Designing a minibinder against a plant glycine cleavage system H protein

A loop lysine, which carries the lipoyl cofactor in the cell, is the most distinctive residue of the site considered here on the mitochondrial glycine cleavage system H protein from Mesangiospermae. All structures and outcomes below are computed, and none comes from a laboratory measurement.

Target sequence: MALRMWASSTANALKLSSSSRLHLSPTFSISRCFSNVLDGLKYAPSHEWVKHEGSVATIGITDHAQDHLGEVVFVELPEPGVSVTKGKGFGAVESVKATSDVNSPISGEVIEVNTGLTGKPGLINSSPYEDGWMIKIKPTSPDELESLLGAKEYTKFCEEEDAAH

Starting binder sequence: PSVRTLLIVLRNIRDVAERRLASARRRGPTAEDRRDFRRLLPLFYRRSRRLRRARRRAGEEESEEEEEEEEENERVIEELEEYL

Co-folded model of the target and the binder:
């Protein structure tokens, strides 16, 4: 009887108290998203990315943007051959929560659009930097890349923007 | 927007709604689920109305496959409404 009294009355009550407090020990900010920001890309403050490879630039929206938009149901894209201008909208993304214009981070001529987004717009959510690319352009003013944010600056911008809300 | 585009958009909205409803059936709806259902219903209604107008403008008749799609959309809409 001594073994049962010792094990059941004291240890279990204290362990349950400790367990409930231990579930709170790591502090995770609910407003803090683990957004991926890739090195080697350039970023606009409106949350578009640019990958410049030779004479072609690929453009999409960031992981931060897709996370704040929610599940995407439609993507509006331009026709190839259309010119895009730095800071001006070239298309739109519609989610269950909102519609957002997508602005071009640099100026150029559209040479390819991701037609796979018509039937699978959720690629923007699941693969924003890979399969979720939106347009490919031939830049007309490559100097415009110099005014965009690098990965470190974009990460800091997102942290400051999220903290201000 | 064209009839084809509107059909695709409605299918995408339905796919999102069905995933949310499957979770709500299994575990009961959360407050966040009910907020999402309130956002999804106007998207269905607005896009469905635009689809009917686009068909009239184009002089297009509804195919058997499109009738089945609209029946599925209506079932999903009714279930969303039951949670609200």
């Amino acid at each position: 009887m001594a073994l049962r009294m010792w094990a059941s009355s004291t240890a279990n009550a204290l362990k349950l108290s400790s367990s409930s407090r231990l579930h709170l020990s790591p502090t995770f900010s609910i407003s803090r998203c683990f957004s991926n920001v890739l090195d080697g890309l350039k970023y606009a403050p409106s949350h578009e990315w640019v990958k410049h490879e030779g004479s072609v630039a690929t453009i999409g929206i960031t992981d931060h943007a897709q996370d704040h938009l929610g599940e995407v149901v439609f993507v509006e894209l331009p026709e190839p051959g259309v010119s895009v201008t730095k800071g001006k909208g070239f298309g739109a993304v519609e989610s269950v929560k909102a519609t957002s214009d997508v602005n071009s981070p640099i100026s150029g001529e559209v040479i390819e659009v991701n037609t796979g987004l018509t039937g699978k717009p959720g690629l923007i959510n699941s693969s924003p930097y890979e399969d979720g690319w939106m347009i490919k352009i031939k830049p007309t003013s490559p100097d415009e890349l110099e005014s965009l944010l690098g990965a470190k600056e974009y990460t800091k911008f997102c942290e400051e923007e999220d903290a201000a809300h | 927007p064209s009839v084809r585009t509107l059909l695709i958009v409605l299918r995408n909205i339905r796919d999102v709604a069905e995933r949310r409803l499957a979770s709500a059936r299994r575990r009961g709806p959360t407050a966040e689920d009910r907020r999402d259902f309130r956002r999804l219903l106007p998207l269905f209604y607005r896009r469905s109305r635009r689809l009917r107008r686009a068909r009239r403008r184009a002089g297009e008749e509804e195919s058997e496959e499109e009738e089945e799609e609209e029946e599925e959309n209506e079932r999903v809409i009714e279930e969303l409404e039951e949670y609200l």

The binder is a helical protein of 84 residues, and at the start it has no reliably predicted position on the target. Each round mutates the running best and compares the variant with it.

Round 1 introduces Arg19Asp in the binder's first helix and gives a poorer predicted binder. The mutation replaces a long, positive side chain with a short, negative one. Neither version docks convincingly, so there are no contacts to explain the decline, and Arg19 stays.

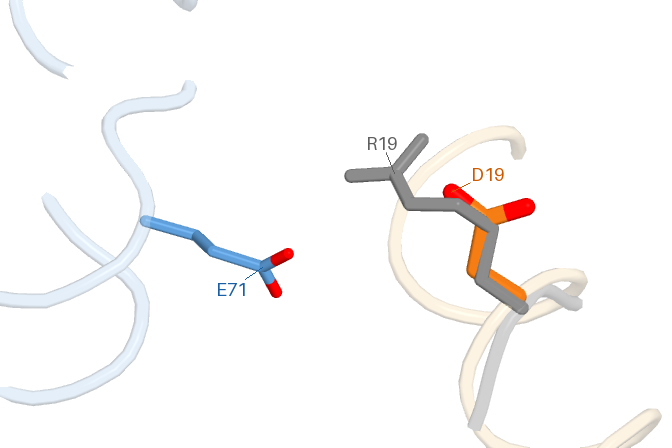
Arg19Asp is shown with target Glu71, with the old side chain in gray, the new one in orange and the target in blue, as in all the close-ups. The close-ups each come from a single predicted structure, whose polar contacts are dashed; the discussion ignores those that don't recur across predictions.

In round 2, Asn12Phe, also in the first helix, is expected to reduce affinity. A small amide that can form hydrogen bonds gives way to a bulky aromatic ring. The binder's placement is uncertain before and after, and the mutation is dropped.

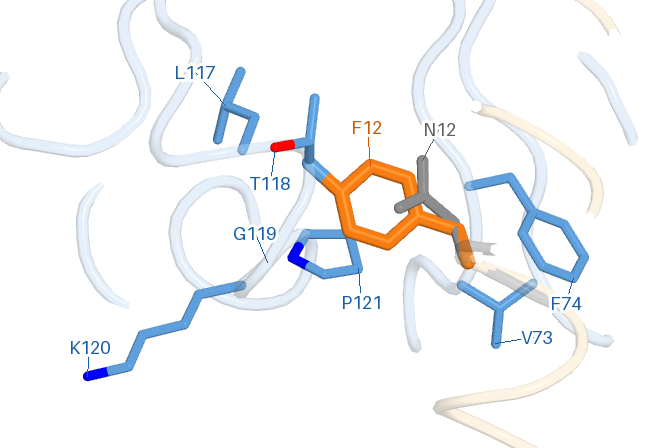
Asn12Phe is shown with target Val73, Phe74 and Leu117 through Pro121, with the old binder laid onto the new pose.

Round 3 moves to the second helix with Leu43Arg, and the modelled interface deteriorates. Exchanging a hydrophobic side chain for a charged one leaves the binder without a settled position, so the cause cannot be read from contacts. Leu43 is retained.

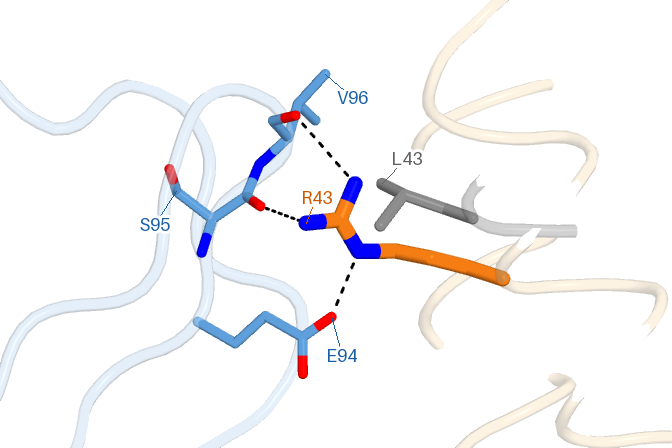
Leu43Arg is shown with target Glu94, Ser95 and Val96.

Round 4 combines Ile13Leu and Val16Phe in the first helix, producing a poorer predicted binder. One mutation shifts a branch point and the other adds aromatic bulk. The docking remains unresolved, and their separate effects cannot be told apart here. Both are discarded.

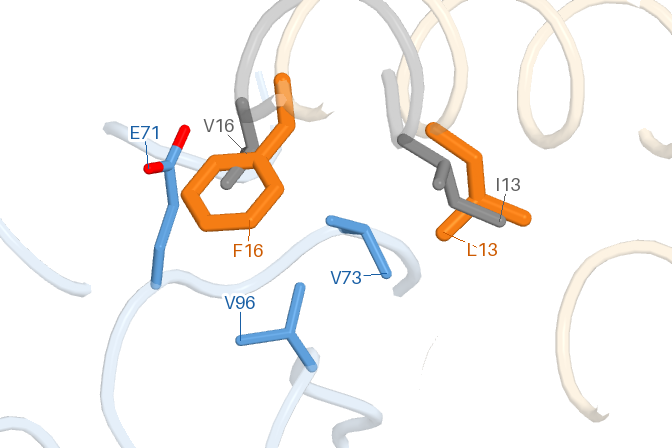
Ile13Leu and Val16Phe are shown with target Glu71, Val73 and Val96.

In round 5, Pro1Met at the binder's amino terminus is expected to enhance affinity. The binder now takes up a defined position, with Met1 resting against Phe74 on a target strand. Methionine is longer and more flexible than proline and suits aromatic surfaces, so it plausibly helps to anchor this end of the chain. The variant becomes the running best.

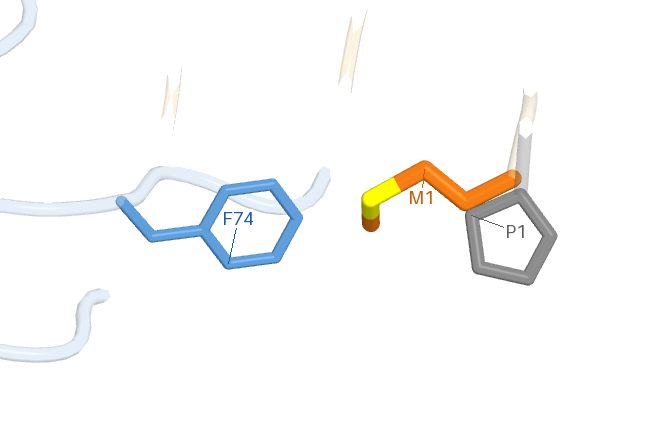
Pro1Met is shown with target Phe74.

With Leu43Asn in round 6, the modelled interface deteriorates. In the running best, the binder's Leu43 lies against target Glu94, whereas the asparagine variant has no dependable placement. A shorter, polar side chain probably cannot supply the same nonpolar packing, and leucine stays.

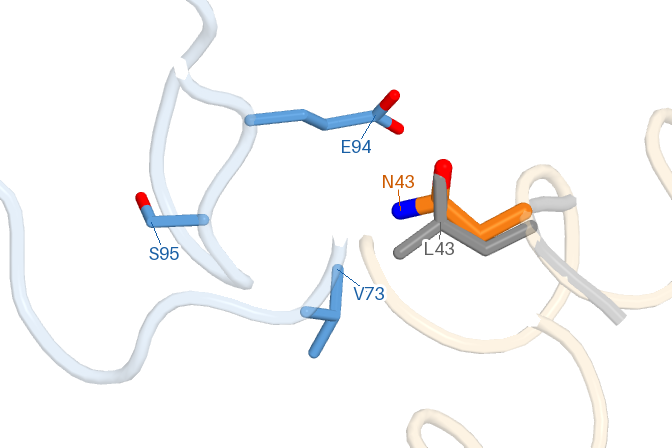
Leu43Asn is shown with target Val73, Glu94 and Ser95.

Round 7 pairs Ile8Trp with Asn12Ile and yields a far poorer predicted binder. Beforehand, the binder's Ile8 sits against target Gly119, while Asn12 forms a hydrogen bond to the backbone of target Thr118 and touches Pro121. Afterwards the binder no longer docks in a defined way. Tryptophan may be too large for a spot so close to the target's main chain, and isoleucine, like the phenylalanine tried earlier, has no side-chain group for that hydrogen bond. Either or both could be responsible, and neither is kept.

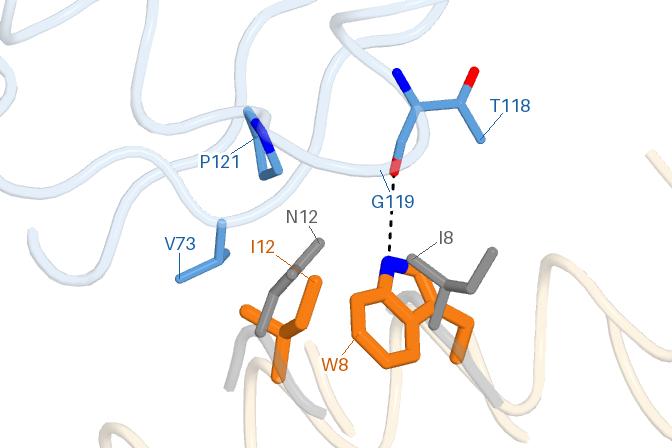
Ile8Trp and Asn12Ile are shown with target Val73, Thr118, Gly119 and Pro121.

In round 8, Leu43Trp is expected to reduce affinity. The leucine's contact with target Glu94 gives way to an uncertain placement of the whole binder. Since a large aromatic residue fares poorly here, as do polar and charged ones, the position seems to depend on size and shape as well as hydrophobicity. The running best stands.

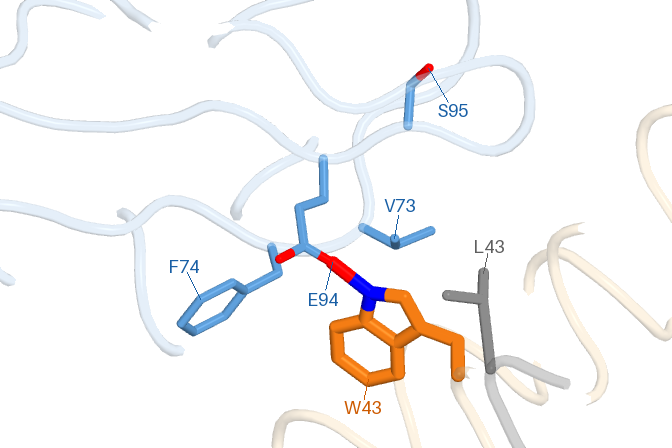
Leu43Trp is shown with target Val73, Phe74, Glu94 and Ser95.

Round 9 makes Glu70Ala in the binder's third helix, and predicted affinity is essentially unchanged. Neither side chain makes lasting contact with the target. Elsewhere, the model loses the packing of binder Val16 on target Val73, as well as the packing of Leu43 and the salt bridge of Arg46 with target Glu94. Why these losses cost so little is unclear. The mutation is not carried forward.

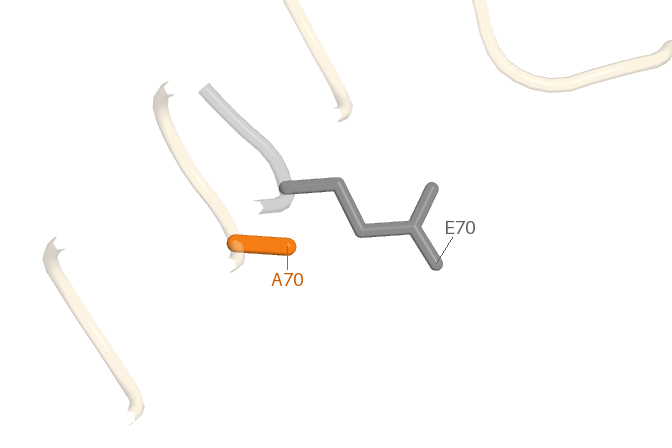
Glu70Ala is shown with no target residue close enough to be drawn.

Thr5Leu, in round 10, gives a better predicted binder. In the first helix, Thr5 only grazes target Thr118, and Leu5 lightly touches both Thr118 and Phe74. The binder's Asn12 also gains packing against target Val73, while Leu43 eases away from Glu94. Leucine is more hydrophobic than threonine and favors a helix more strongly, so it may seat this helix better, although its direct contacts are slight. This variant is the new running best.

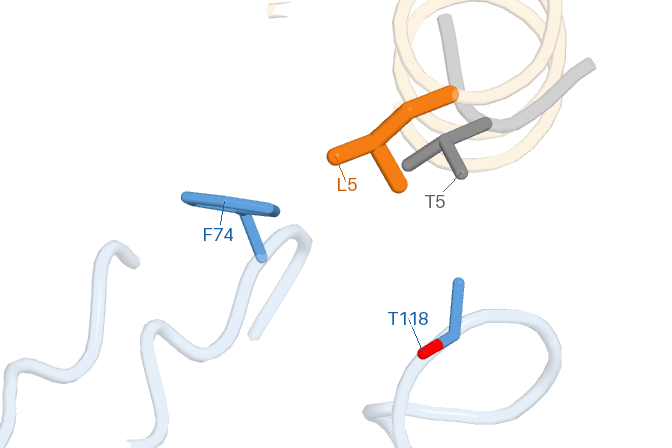
Thr5Leu is shown with target Phe74 and Thr118.

Round 11 tries Leu43Arg on this newer background, and the modelled interface deteriorates. Leu43 only brushes target Glu94, Ser95 and Val96, whereas arginine packs against Glu94, forms a salt bridge with it and donates a hydrogen bond to the Ser95 backbone. However, the binder's Arg39 loses its packing on target Val96. The new polar contacts may not repay that loss or the cost of partly burying a charge. As with the other replacements here, a compact nonpolar side chain appears to fit better, and leucine remains.

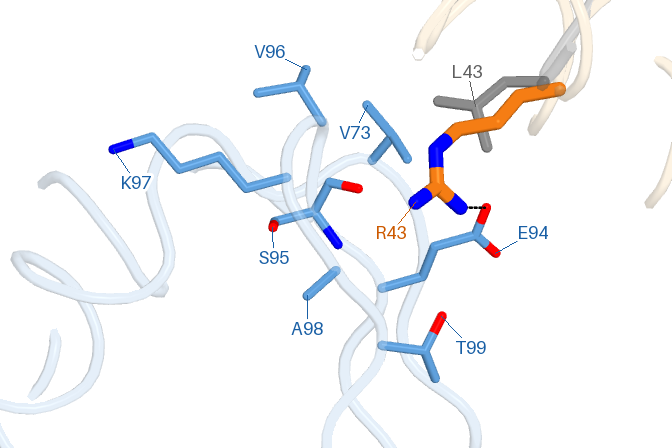
Leu43Arg is shown with target Val73 and Glu94 through Thr99.

In round 12, Arg39Lys in the second helix is expected to reduce affinity. Arginine lies against Val96 and Lys97 in a target loop, but lysine scarcely reaches them, and the salt bridge from binder Arg46 to target Glu94 also disappears. Both residues are positive, which suggests that arginine's reach and flat guanidinium group matter beyond its charge. Arg39 is kept.

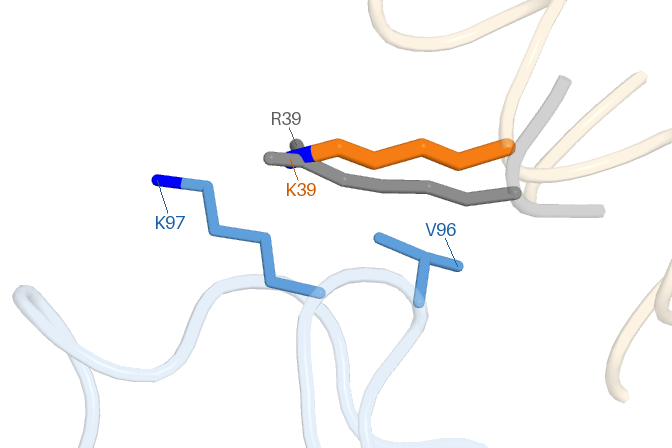
Arg39Lys is shown with target Val96 and Lys97.

Round 13 tests Ile13Leu alone, and the result is a far poorer predicted binder. The binder's Ile13 nestles against target Val73, but with leucine no trustworthy docking remains. The two residues are isomers, so the likely cause is shape: isoleucine branches nearer the backbone and may fill a space that leucine leaves open. This is consistent with round 4, which includes the same mutation. Isoleucine stays.

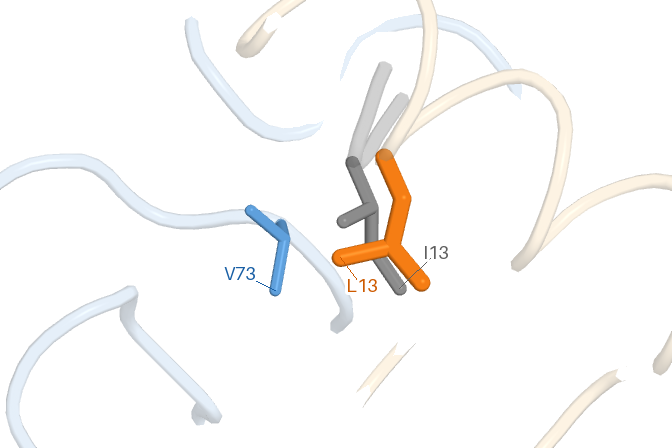
Ile13Leu is shown with target Val73.

With Arg47Tyr in round 14, the modelled interface improves greatly. Arg47, in the second helix, forms a salt bridge with target Glu94. Tyrosine instead makes a hydrogen bond to that glutamate and packs against it. Its rigid ring can cover the nonpolar part of the side chain while keeping a polar partner for the carboxylate, and the neighboring Arg46 may already supply enough positive charge. The variant takes over as the running best.

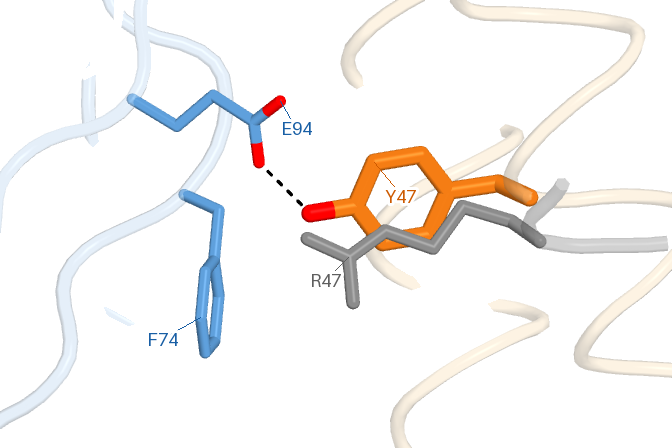
Arg47Tyr is shown with target Phe74 and Glu94.

Round 15 brings Pro29Ala and Asp36Gln together, and the pair is expected to enhance affinity. Position 29, in a binder loop, has no persistent target contact with either residue. Position 36, in the second helix, just grazes target Val96 before and after. The contacts therefore do not explain the gain. Glutamine might steady the helix or sit more easily than a charge beside valine, but neither mutation can be credited alone. Both are carried forward.

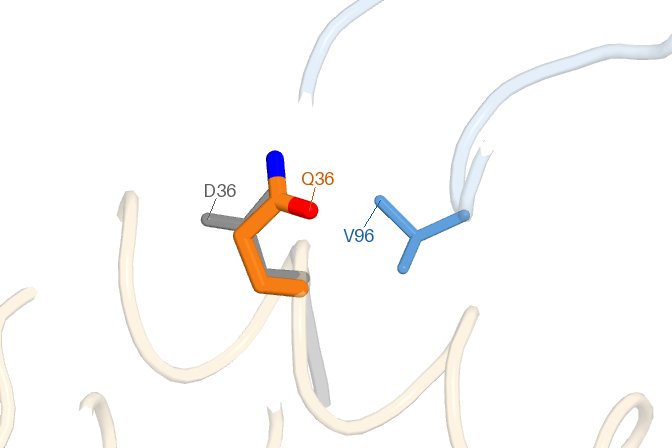
Asp36Gln is shown with target Val96.

In round 16, Glu68Arg leaves the modelled interface about as good as before. This third-helix position stays clear of the target with either residue, which probably explains why reversing its charge matters so little. The mutation is not adopted.

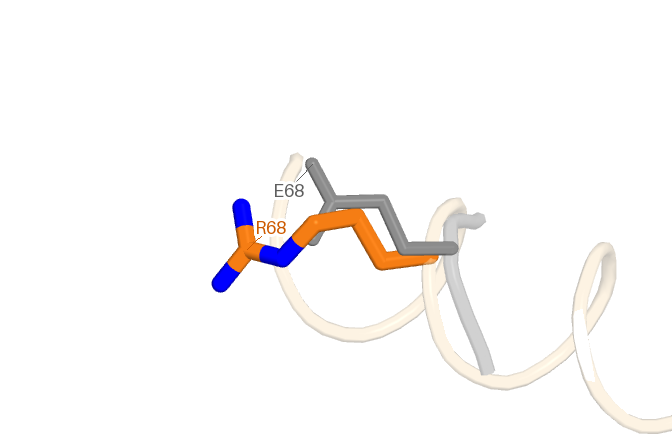
Glu68Arg is shown with no target residue close enough to be drawn.

The best design overall comes from round 15 and carries Pro1Met, Thr5Leu, Pro29Ala, Asp36Gln and Arg47Tyr. It is a far better predicted binder than the starting design, and its interface is modelled with confidence.

Final binder sequence: MSVRLLLIVLRNIRDVAERRLASARRRGATAEDRRQFRRLLPLFYRYSRRLRRARRRAGEEESEEEEEEEEENERVIEELEEYL

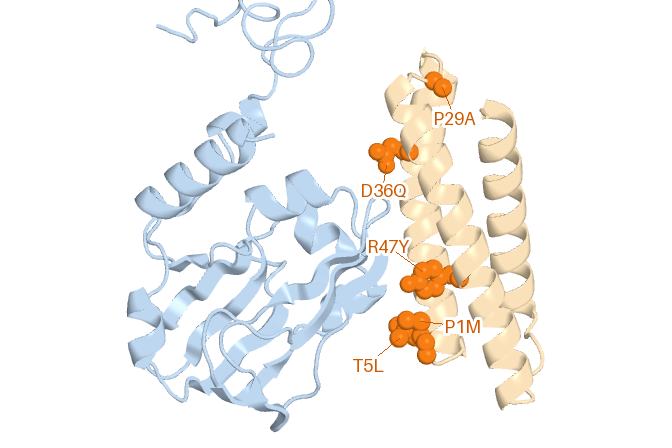
The whole final complex is shown with the target in pale blue, the binder in pale orange and the side chains that differ from the start as orange spheres.

Against this target, the predictions favor hydrophobic cover for Phe74, supplied by the binder's Met1, Leu5 and Val9. Further along the first helix, they favor isoleucine at position 13 against target Val73, and a small amide at position 12, where asparagine hydrogen-bonds to the backbones of target Val73 and Thr118 and packs against Val73 and Pro121. The binder's Ile8 rests on target Thr118, while Val16 packs against target Glu71 and Arg20 forms a salt bridge with it, although these residues are not tested singly.

On the second helix, the predictions favor leucines at positions 40 and 43 and arginine at position 39 around target Val96, with the arginine also lying against Lys97; of these, Leu40 is never varied. Target Glu94 is best served, among the variants tried, by a salt bridge from Arg46 together with the ring and hydrogen bond of Tyr47. The models argue against polar, charged or bulky aromatic residues at position 43, hydrophobic replacements for Asn12, and even the conservative mutations Ile13Leu and Arg39Lys. The third-helix mutations tried, away from the target, bring no predicted benefit.